Editing a minibinder against the hydrogenase assembly protein HupF

Target, HupF from Actinomycetes: MCLGIPARVLSVGVDHPDLASVDMVGATRNINVGLLDEGESVRVGDWILVHMGFALQKMTEQEAIDAIDALSAERTALSDWEPT

Starting binder, 94 residues: SDEERERKRLIRELEDLLDKMEDLVDKNFGRLEYREAKRSIFEDIRRTRKYVRRADIPELKQLLPTMKRLAKKLERKYDRSDRRDRRDRRDRRD

Here is the predicted structure of the unmutated complex.
Amino acid sequence: MCLGIPARVLSVGVDHPDLASVDMVGATRNINVGLLDEGESVRVGDWILVHMGFALQKMTEQEAIDAIDALSAERTALSDWEPT
Amino acid sequence: SDEERERKRLIRELEDLLDKMEDLVDKNFGRLEYREAKRSIFEDIRRTRKYVRRADIPELKQLLPTMKRLAKKLERKYDRSDRRDRRDRRDRRD
């Protein structure tokens, strides 16, 4: 599914202003934040929605929690149990 | 069949978008400081390409709008050169 994965920003602009290091569900990855609108600066601790290595939008913490919970439930449903 | 033809058309459209995204990343992320981020992006593009090649029509139709949006944003942000000059193949060997 291509809904994107929530990630929390760990650092921004160390090597380039368009790059951020993020925690993506327990994995540290480098992603591009340059596609966000110019008025939407990314800071350490922000939540972002990531798809294909790019930040598509910022998220509230509650949105990120909800998305992570949904992602975890989907993984559990896909392991050995049929969906209801 | 009509369904197989439509599936192949959707795959080609998505692969064309992935090719465009790959080119824009390669062209704009060639500096040394981008090396790891570029590799990560290319790995995600490769995974998406594998998914596209195995997906059925509903899955392809669901993915296509997201890919068009992402490719358009990438083009807006990173394609600063005049595309006519870059895309002028009349004078190249190809």
């Amino acid at each position: 599914m291509c809904l994107g994965i929530p990630a929390r920003v760990l650092s921004v602009g160390v090597d380039h202003p368009d790059l951020a290091s993020v925690d993506m569900v327990g994995a540290t990855r480098n992603i591009n934040v340059g596609l966000l609108d110019e008025g939407e600066s990314v800071r350490v601790g922000d939540w972002i929605l990531v798809h294909m290595g790019f930040a598509l939008q910022k998220m509230t913490e509650q949105e990120a929690i909800d998305a992570i919970d949904a992602l975890s439930a989907e993984r559990t449903a896909l392991s050995d149990w049929e969906p209801t | 069949s009509d369904e197989e033809r439509e599936r192949k058309r959707l795959i080609r459209e998505l692969e064309d978008l992935l090719d465009k995204m790959e080119d824009l990343v390669d062209k704009n992320f060639g500096r040394l400081e981008y090396r790891e981020a570029k590799r990560s992006i290319f790995e995600d593009i490769r995974r998406t390409r594998k998914y596209v090649r195995r997906a059925d029509i509903p899955e392809l139709k669901q993915l296509l709008p997201t890919m068009k949006r992402l490719a358009k944003k990438l083009e807006r942000k990173y394609d600063r050169s005049d595309r006519r000059d870059r895309r002028d193949r009349r004078d190249r060997r190809d």

The binder's three helices meet a hydrophobic patch formed by target Met52, Phe54 and Leu35, bordered by a more polar region around target His16, Asp18 and Asn32. All structures and changes in binding described here are computed, and none has been checked by measurement. Each variant is made from the current lead, the best design so far, and every edited residue belongs to the binder.

1. The first variant combines Leu18→Ala, Asp44→Ala, Leu63→Tyr and Lys77→Glu. Leu18 and Asp44 touch target Met52, and Asp44 also hydrogen-bonds to the backbone of target Gly53. Leu63 meets target Cys2, and Lys77 lies against target Gly34 and Leu35. With these edits, the binder is predicted to bind less strongly, so the starting design stays. No reliable pose emerges, though trimming two side chains around target Met52 may contribute.

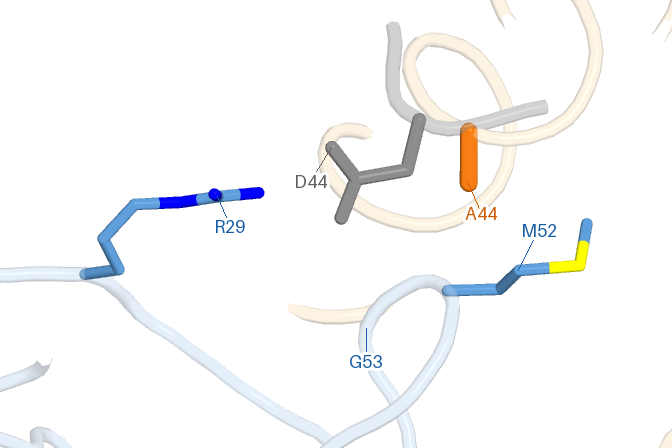
Asp44→Ala laid onto the earlier pose near target Arg29, Met52 and Gly53, with the old side chain gray, the new one orange and target residues blue. Here and below, any dashes link polar atoms that lie close in one sampled model; the text counts only contacts that most of the models share.

2. Glu33→Gly and Tyr34→Leu alter the second helix, where Glu33 touches target Asp15, and Tyr34 hydrogen-bonds to target His16 and rests on target Leu19. Relative to the current lead, the modelled interaction is about as strong, and the pair is not kept. Gly33 only grazes the target, while Leu34 meets target Phe54, a hydrophobic contact that may offset the lost hydrogen bond.

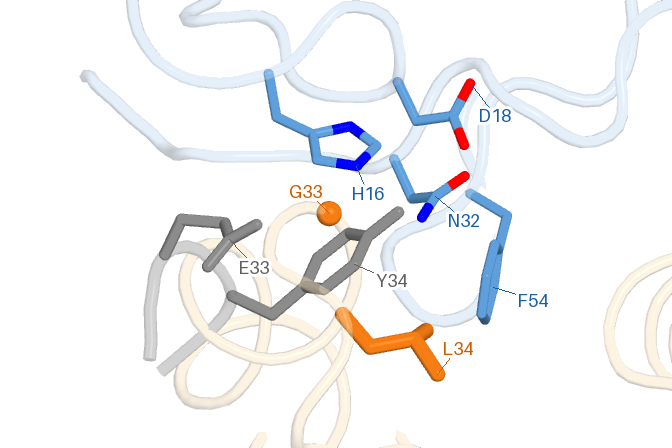
Tyr34→Leu and Glu33→Gly near target His16, Asp18, Asn32 and Phe54, with the old binder laid onto the new pose.

3. Tyr34→Leu, which removes the ring beside target His16, is now paired with Arg69→Leu, at a position that brushes target Leu56. This variant's predicted affinity is higher, and it becomes the current lead. Leu34 again meets target Phe54, Leu69 has no lasting contact, and binder Glu33 takes over the hydrogen bond to target His16. Gaining nonpolar packing while keeping that histidine bonded may explain the result, although the edits cannot be separated.

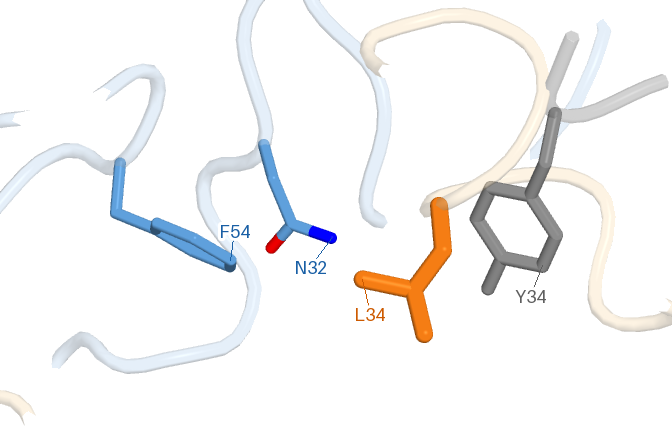
Tyr34→Leu near target Asn32 and Phe54, with the old binder laid onto the new pose.

4. The edits are Glu33→Ser, Glu36→Asp, Ile45→Arg and Lys73→Tyr. Glu33 bonds to target His16, Glu36 touches target Leu19, and Ile45 sits against target Met52. Lys73 bonds to the backbone of target Leu35 and forms a salt bridge with target Asp37. Edited this way, the binder is expected to bind less strongly, and the lead stands. The pose is uncertain, but a charge beside the methionine and removal of the bridging lysine are plausible costs.

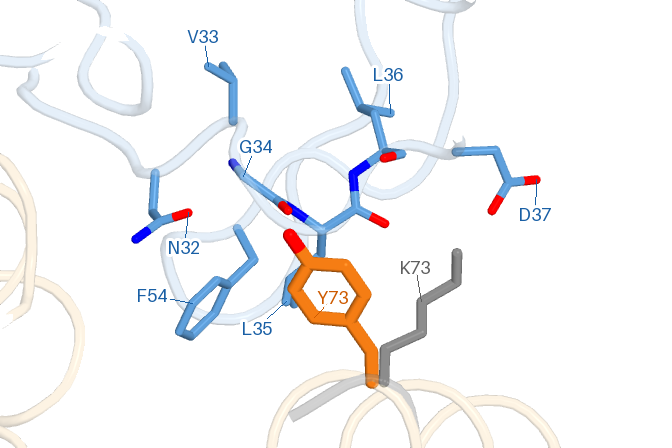
Lys73→Tyr laid onto the earlier pose near target Leu35, Asp37 and Phe54.

5. Glu33→Ile replaces the partner of target His16, and Leu63→Tyr enlarges a residue now resting on target Leu3. Relative to the current lead, they make the computed interaction weaker and are dropped. Ile33 touches target Leu19, while Tyr63 reaches target Cys2 and Leu3 and hydrogen-bonds to target His51. These gains apparently fail to repay the losses, which include the contact of binder Leu34 with target Phe54.

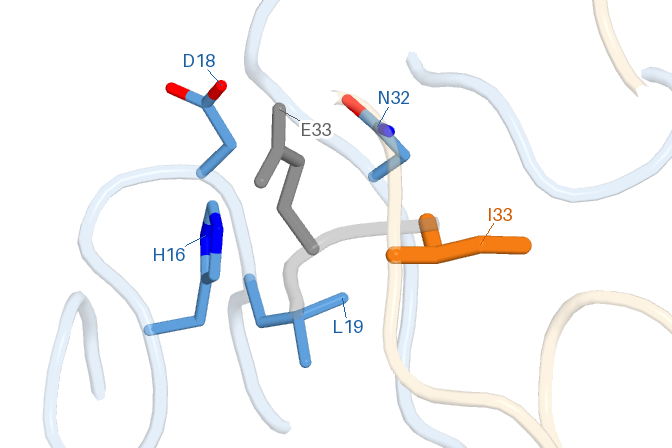
Glu33→Ile beside target His16, Asp18, Leu19 and Asn32.

6. Ala37→Asn changes a small side chain in the second helix that touches target Ile31. The variant has higher predicted affinity, and the edit is carried forward. Asn37 hydrogen-bonds to the backbones of target Asn30 and Gly53. An amide can both donate and accept hydrogen bonds, which a methyl group cannot, and this probably outweighs losses such as the contact between binder Leu18 and target Met52.

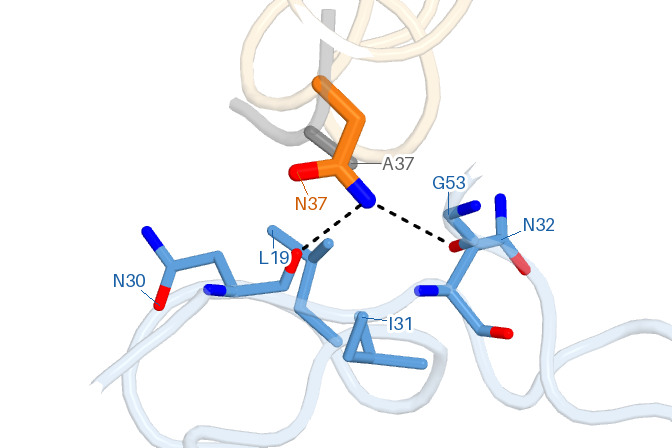
Ala37→Asn among target Leu19, Asn30, Ile31, Asn32 and Gly53.

7. Next come Met21→His, Glu33→Ala and Leu70→Ile. Met21 lies on target Met52, Glu33 bonds to target His16, and Leu70 spans target Met52, Phe54 and Leu56. With these edits, the binder is predicted to hold the target less strongly, so none is kept. The pose shifts, with His21 bonding to the backbone of target Met52, Ala33 touching target His16 and Leu19, and Ile70 meeting target His51 and Leu56. Poorer nonpolar cover for the methionine is one possible cause.

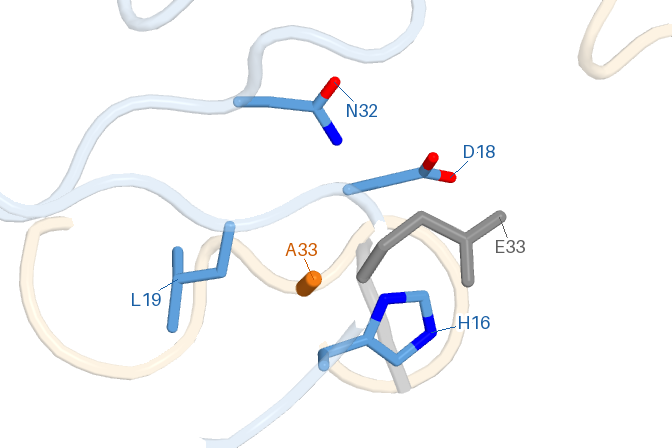
Glu33→Ala beside target His16, Asp18, Leu19 and Asn32.

8. This variant carries Leu34→Ser, Ser40→Gln, Leu63→Trp and Leu74→Trp. Leu34 and Leu74 both touch target Phe54, and Leu74 also meets target Leu35. Ser40 and Leu63 only skim target Arg29 and Leu3, respectively. Relative to the current lead, the predicted interaction is far weaker, and the variant is set aside. There is no dependable pose to inspect, but serine gives up hydrophobic surface and the tryptophans may be too bulky.

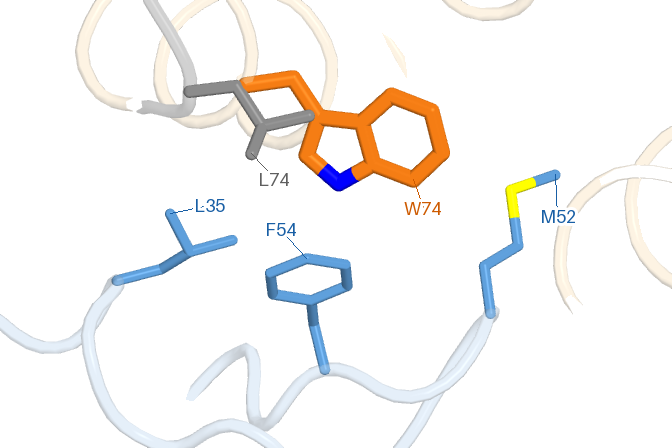
Leu74→Trp near target Leu35, Met52 and Phe54.

9. Phe29→Leu, Glu36→Leu, Ser40→Glu and Leu74→Met come together. Phe29, in a loop, now has no stable contact. Glu36 touches target Leu19, Ser40 skims target Arg29, and Leu74 meets target Leu35 and Phe54. The variant's computed affinity is higher, and all four edits join the lead. Each position keeps the same partners, while binder Leu18 regains target Met52 and binder Lys73 loses its salt bridge. Leucine may suit target Leu19 better than glutamate does, but the contacts give no clear explanation.

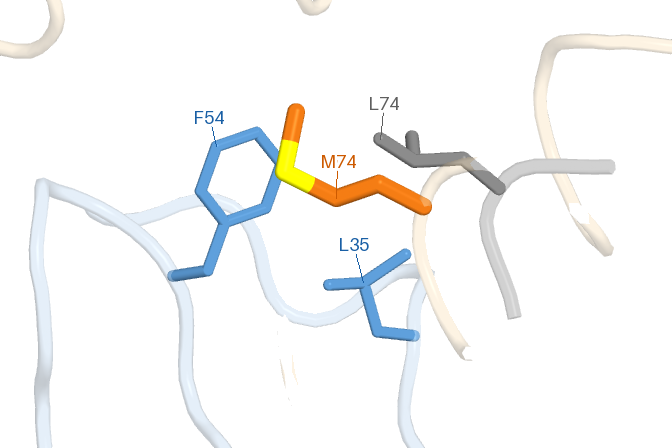
Leu74→Met beside target Leu35 and Phe54.

10. The edits are Met21→Ala, Leu32→Ile, Glu33→Ile and Ile41→Met. Met21 covers target Met52, Leu32 and Glu33 engage target His16, and Ile41 touches target Phe54. So edited, the binder is expected to bind far less strongly, and the lead is unchanged. Ala21 and Ile32 hardly reach their partners, and Ile33 keeps its packing but lacks the hydrogen bond. Met41 still meets target Phe54, but binder Leu34 no longer does. Looser packing in several places is the likely cost.

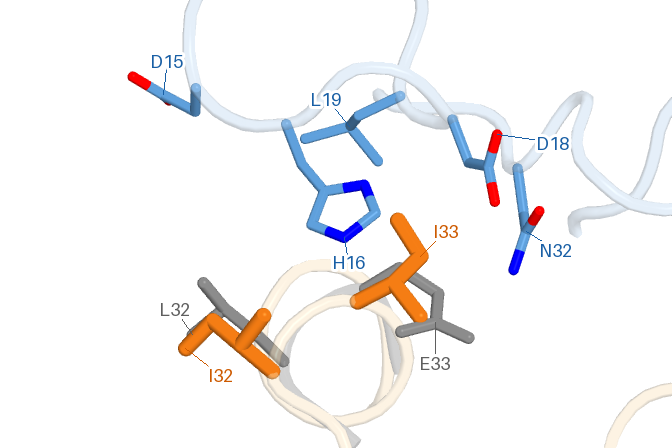
Glu33→Ile and Leu32→Ile near target Asp15, His16, Asp18, Leu19 and Asn32.

11. Leu32→Val accompanies Leu63→Phe, Thr66→Phe and Arg76→Lys in the third helix. Leu32 touches target His16, Leu63 target Leu3, and Thr66 target Cys2 and His51, while Arg76 grazes target Asp37. Relative to the current lead, the edits weaken the modelled interaction and are discarded. Val32 keeps its partner and Phe63 adds target His51, but Phe66 makes only glancing contacts and Lys76 none that persist. The rings may fit poorly, and binder Glu33 also loses its bond to target His16.

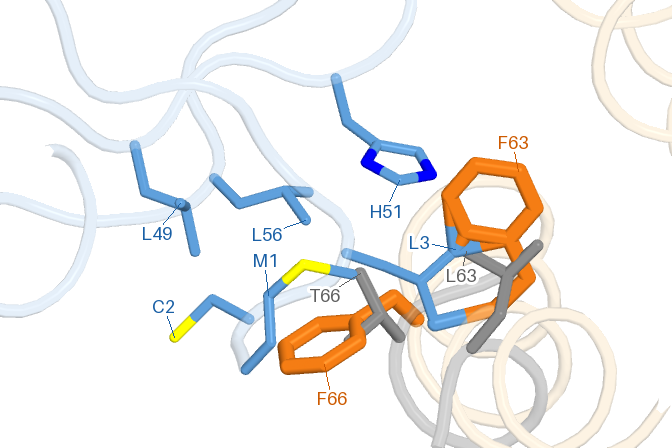
Thr66→Phe and Leu63→Phe near target Cys2, Leu3, Leu49, His51 and Leu56.

12. Gln62→Asn, Leu63→Ile and Lys73→Phe change residues that touch target Met1, Leu3 and Leu35, respectively. This variant has lower predicted affinity and is not adopted. Asn62 bonds to the backbone of target Met1, Ile63 meets target Cys2 and Leu3, and Phe73 stays on target Leu35. Binder Met74 loses that same leucine, but otherwise the contacts say little about the decline.

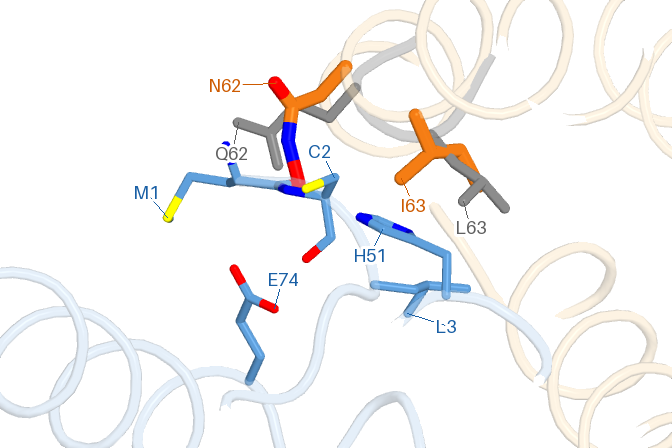
Leu63→Ile and Gln62→Asn near target Met1, Cys2, Leu3 and His51.

13. This variant combines Glu33→Gly, Ile41→Val, Thr66→Leu and Met67→Ser. Glu33 bonds to target His16 but sits near the like charge of target Asp18. Ile41 touches target Phe54, Thr66 target Cys2 and His51, and Met67 target His51 and Met52. With these edits, the binder is predicted to bind more strongly, and it becomes the current lead. Gly33 makes little contact, Val41 keeps its partner, Leu66 lies against target Leu3, His51 and Leu56, and Ser67 hydrogen-bonds to target His51. A better fit around that histidine and relief of charge repulsion could both contribute.

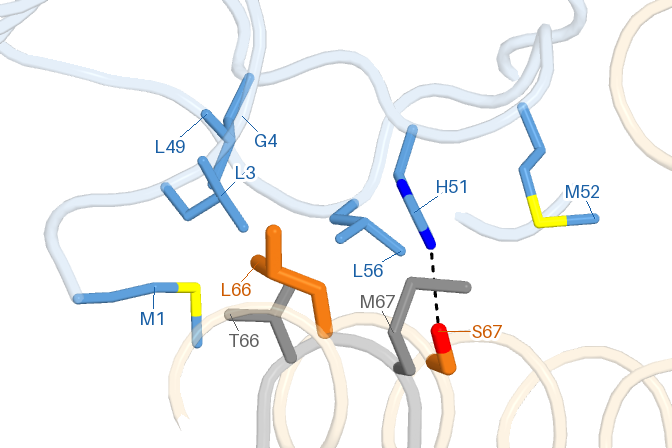
Thr66→Leu and Met67→Ser near target Leu3, His51, Met52 and Leu56.

14. The edits are Glu13→Lys, Gln62→Arg and Leu63→Ile. Glu13 has no regular partner, while the other two rest on target Leu3. Relative to the current lead, the computed interaction is stronger, and all three are kept. Lys13 stays unengaged, Ile63 remains on target Leu3, and Arg62 bonds to that residue's backbone. Binder Tyr51 gains target Met1, while binder Asp44 loses its bond to target Gly53. A firmer hold on the target's N-terminus may be responsible, though no edit is isolated.

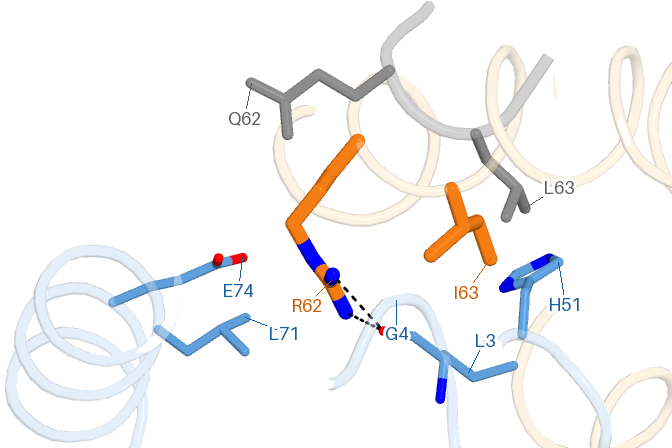
Gln62→Arg and Leu63→Ile near target Leu3, Gly4, His51 and Glu74.

15. Arg47→Val shortens a second-helix residue lying against target Met1. The variant's predicted affinity is similar, so the lead keeps arginine. Valine touches the same methionine, which suggests that this contact needs neither a long side chain nor a positive charge.

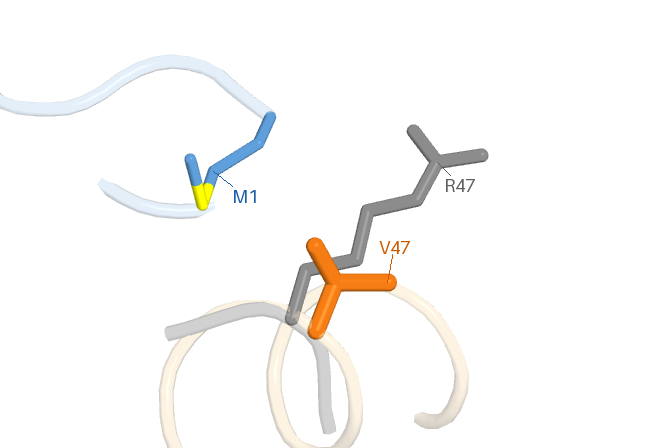
Arg47→Val beside target Met1.

16. Met21→Ala, Leu34→Val, Ile63→Val and Tyr78→Leu shrink residues that touch target Met52, Phe54, Leu3 and Leu35, respectively. Given these edits, the binder is expected to bind far less strongly, and the lead stays. Val34 keeps its partner, but Val63 only brushes the target, and Ala21 and Leu78 lose regular contact. Hydrogen bonds gained with target Asn32 and Gly53 apparently cannot replace the missing hydrophobic packing.

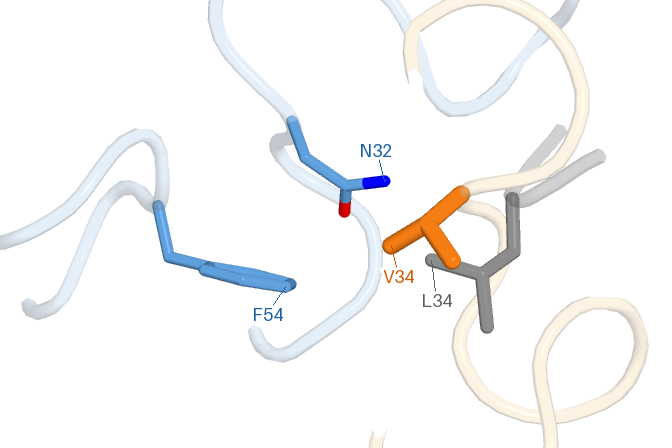
Leu34→Val near target Asn32 and Phe54.

17. Glu59→Ile, Arg62→Phe and Ile63→Ala alter the third helix. Glu59 sits near the like-charged target Glu74, Arg62 bonds to the backbone of target Leu3, and Ile63 rests on that leucine. Relative to the current lead, the modelled interaction is weaker, and the edits are dropped. Ile59 makes no lasting contact, Phe62 touches target Leu3 without the hydrogen bond, and Ala63 scarcely reaches it. The looser grip there probably outweighs any relief of repulsion.

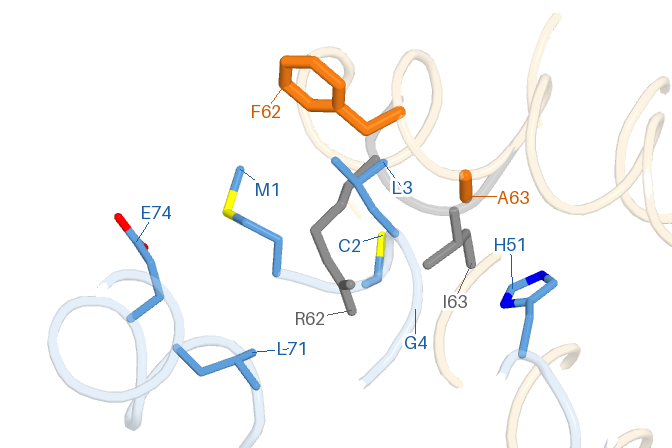
Arg62→Phe and Ile63→Ala near target Leu3, Gly4, His51 and Glu74.

The best design overall is variant 14, which is predicted to bind far more strongly than the start. It accumulates Glu13→Lys, Phe29→Leu, Glu33→Gly, Tyr34→Leu, Glu36→Leu, Ala37→Asn, Ser40→Glu, Ile41→Val, Gln62→Arg, Leu63→Ile, Thr66→Leu, Met67→Ser, Arg69→Leu and Leu74→Met.

Final sequence: SDEERERKRLIRKLEDLLDKMEDLVDKNLGRLGLRLNKREVFEDIRRTRKYVRRADIPELKRILPLSKLLAKKMERKYDRSDRRDRRDRRDRRD

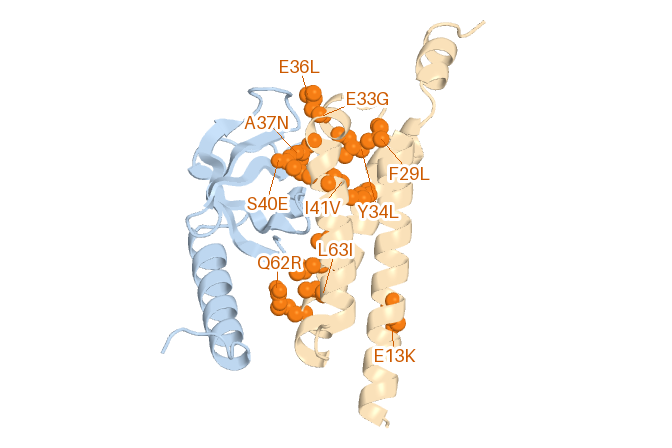
The final complex, with the target pale blue, the binder pale orange and side chains that differ from the start as orange spheres.

Against this target, the predictions favor broad hydrophobic cover, mostly from medium-sized side chains. Binder Leu18, Met21, Ile45 and Leu70 surround target Met52, helped by binder Asp44 and Thr48. Binder Leu34, Val41, Leu70 and Met74 cover target Phe54, while binder Lys73, Met74, Lys77 and Tyr78 meet target Leu35. Aliphatic residues at binder positions 63, 66 and 69 extend this surface to target Leu3 and Leu56, and leucines at 32 and 36 reach target His16 and Leu19.

The predictions also favor a few well-placed polar groups on the binder: serine at 67 for target His51, arginine at 62 for the backbone of target Leu3, and asparagine at 37. Only the asparagine's predicted benefit is shown in isolation, and in the final model it rests on target Leu19 without its earlier hydrogen bonds. Binder position 47 tolerates valine, and 33 can be glycine.

The predictions disfavor variants that replace binder Met21 or Lys73, add a charge at 45, put aromatic rings at 63, 66 or 74, or shrink several hydrophobic contacts together. Each of these warnings comes from combined edits, so none proves that one substitution is responsible.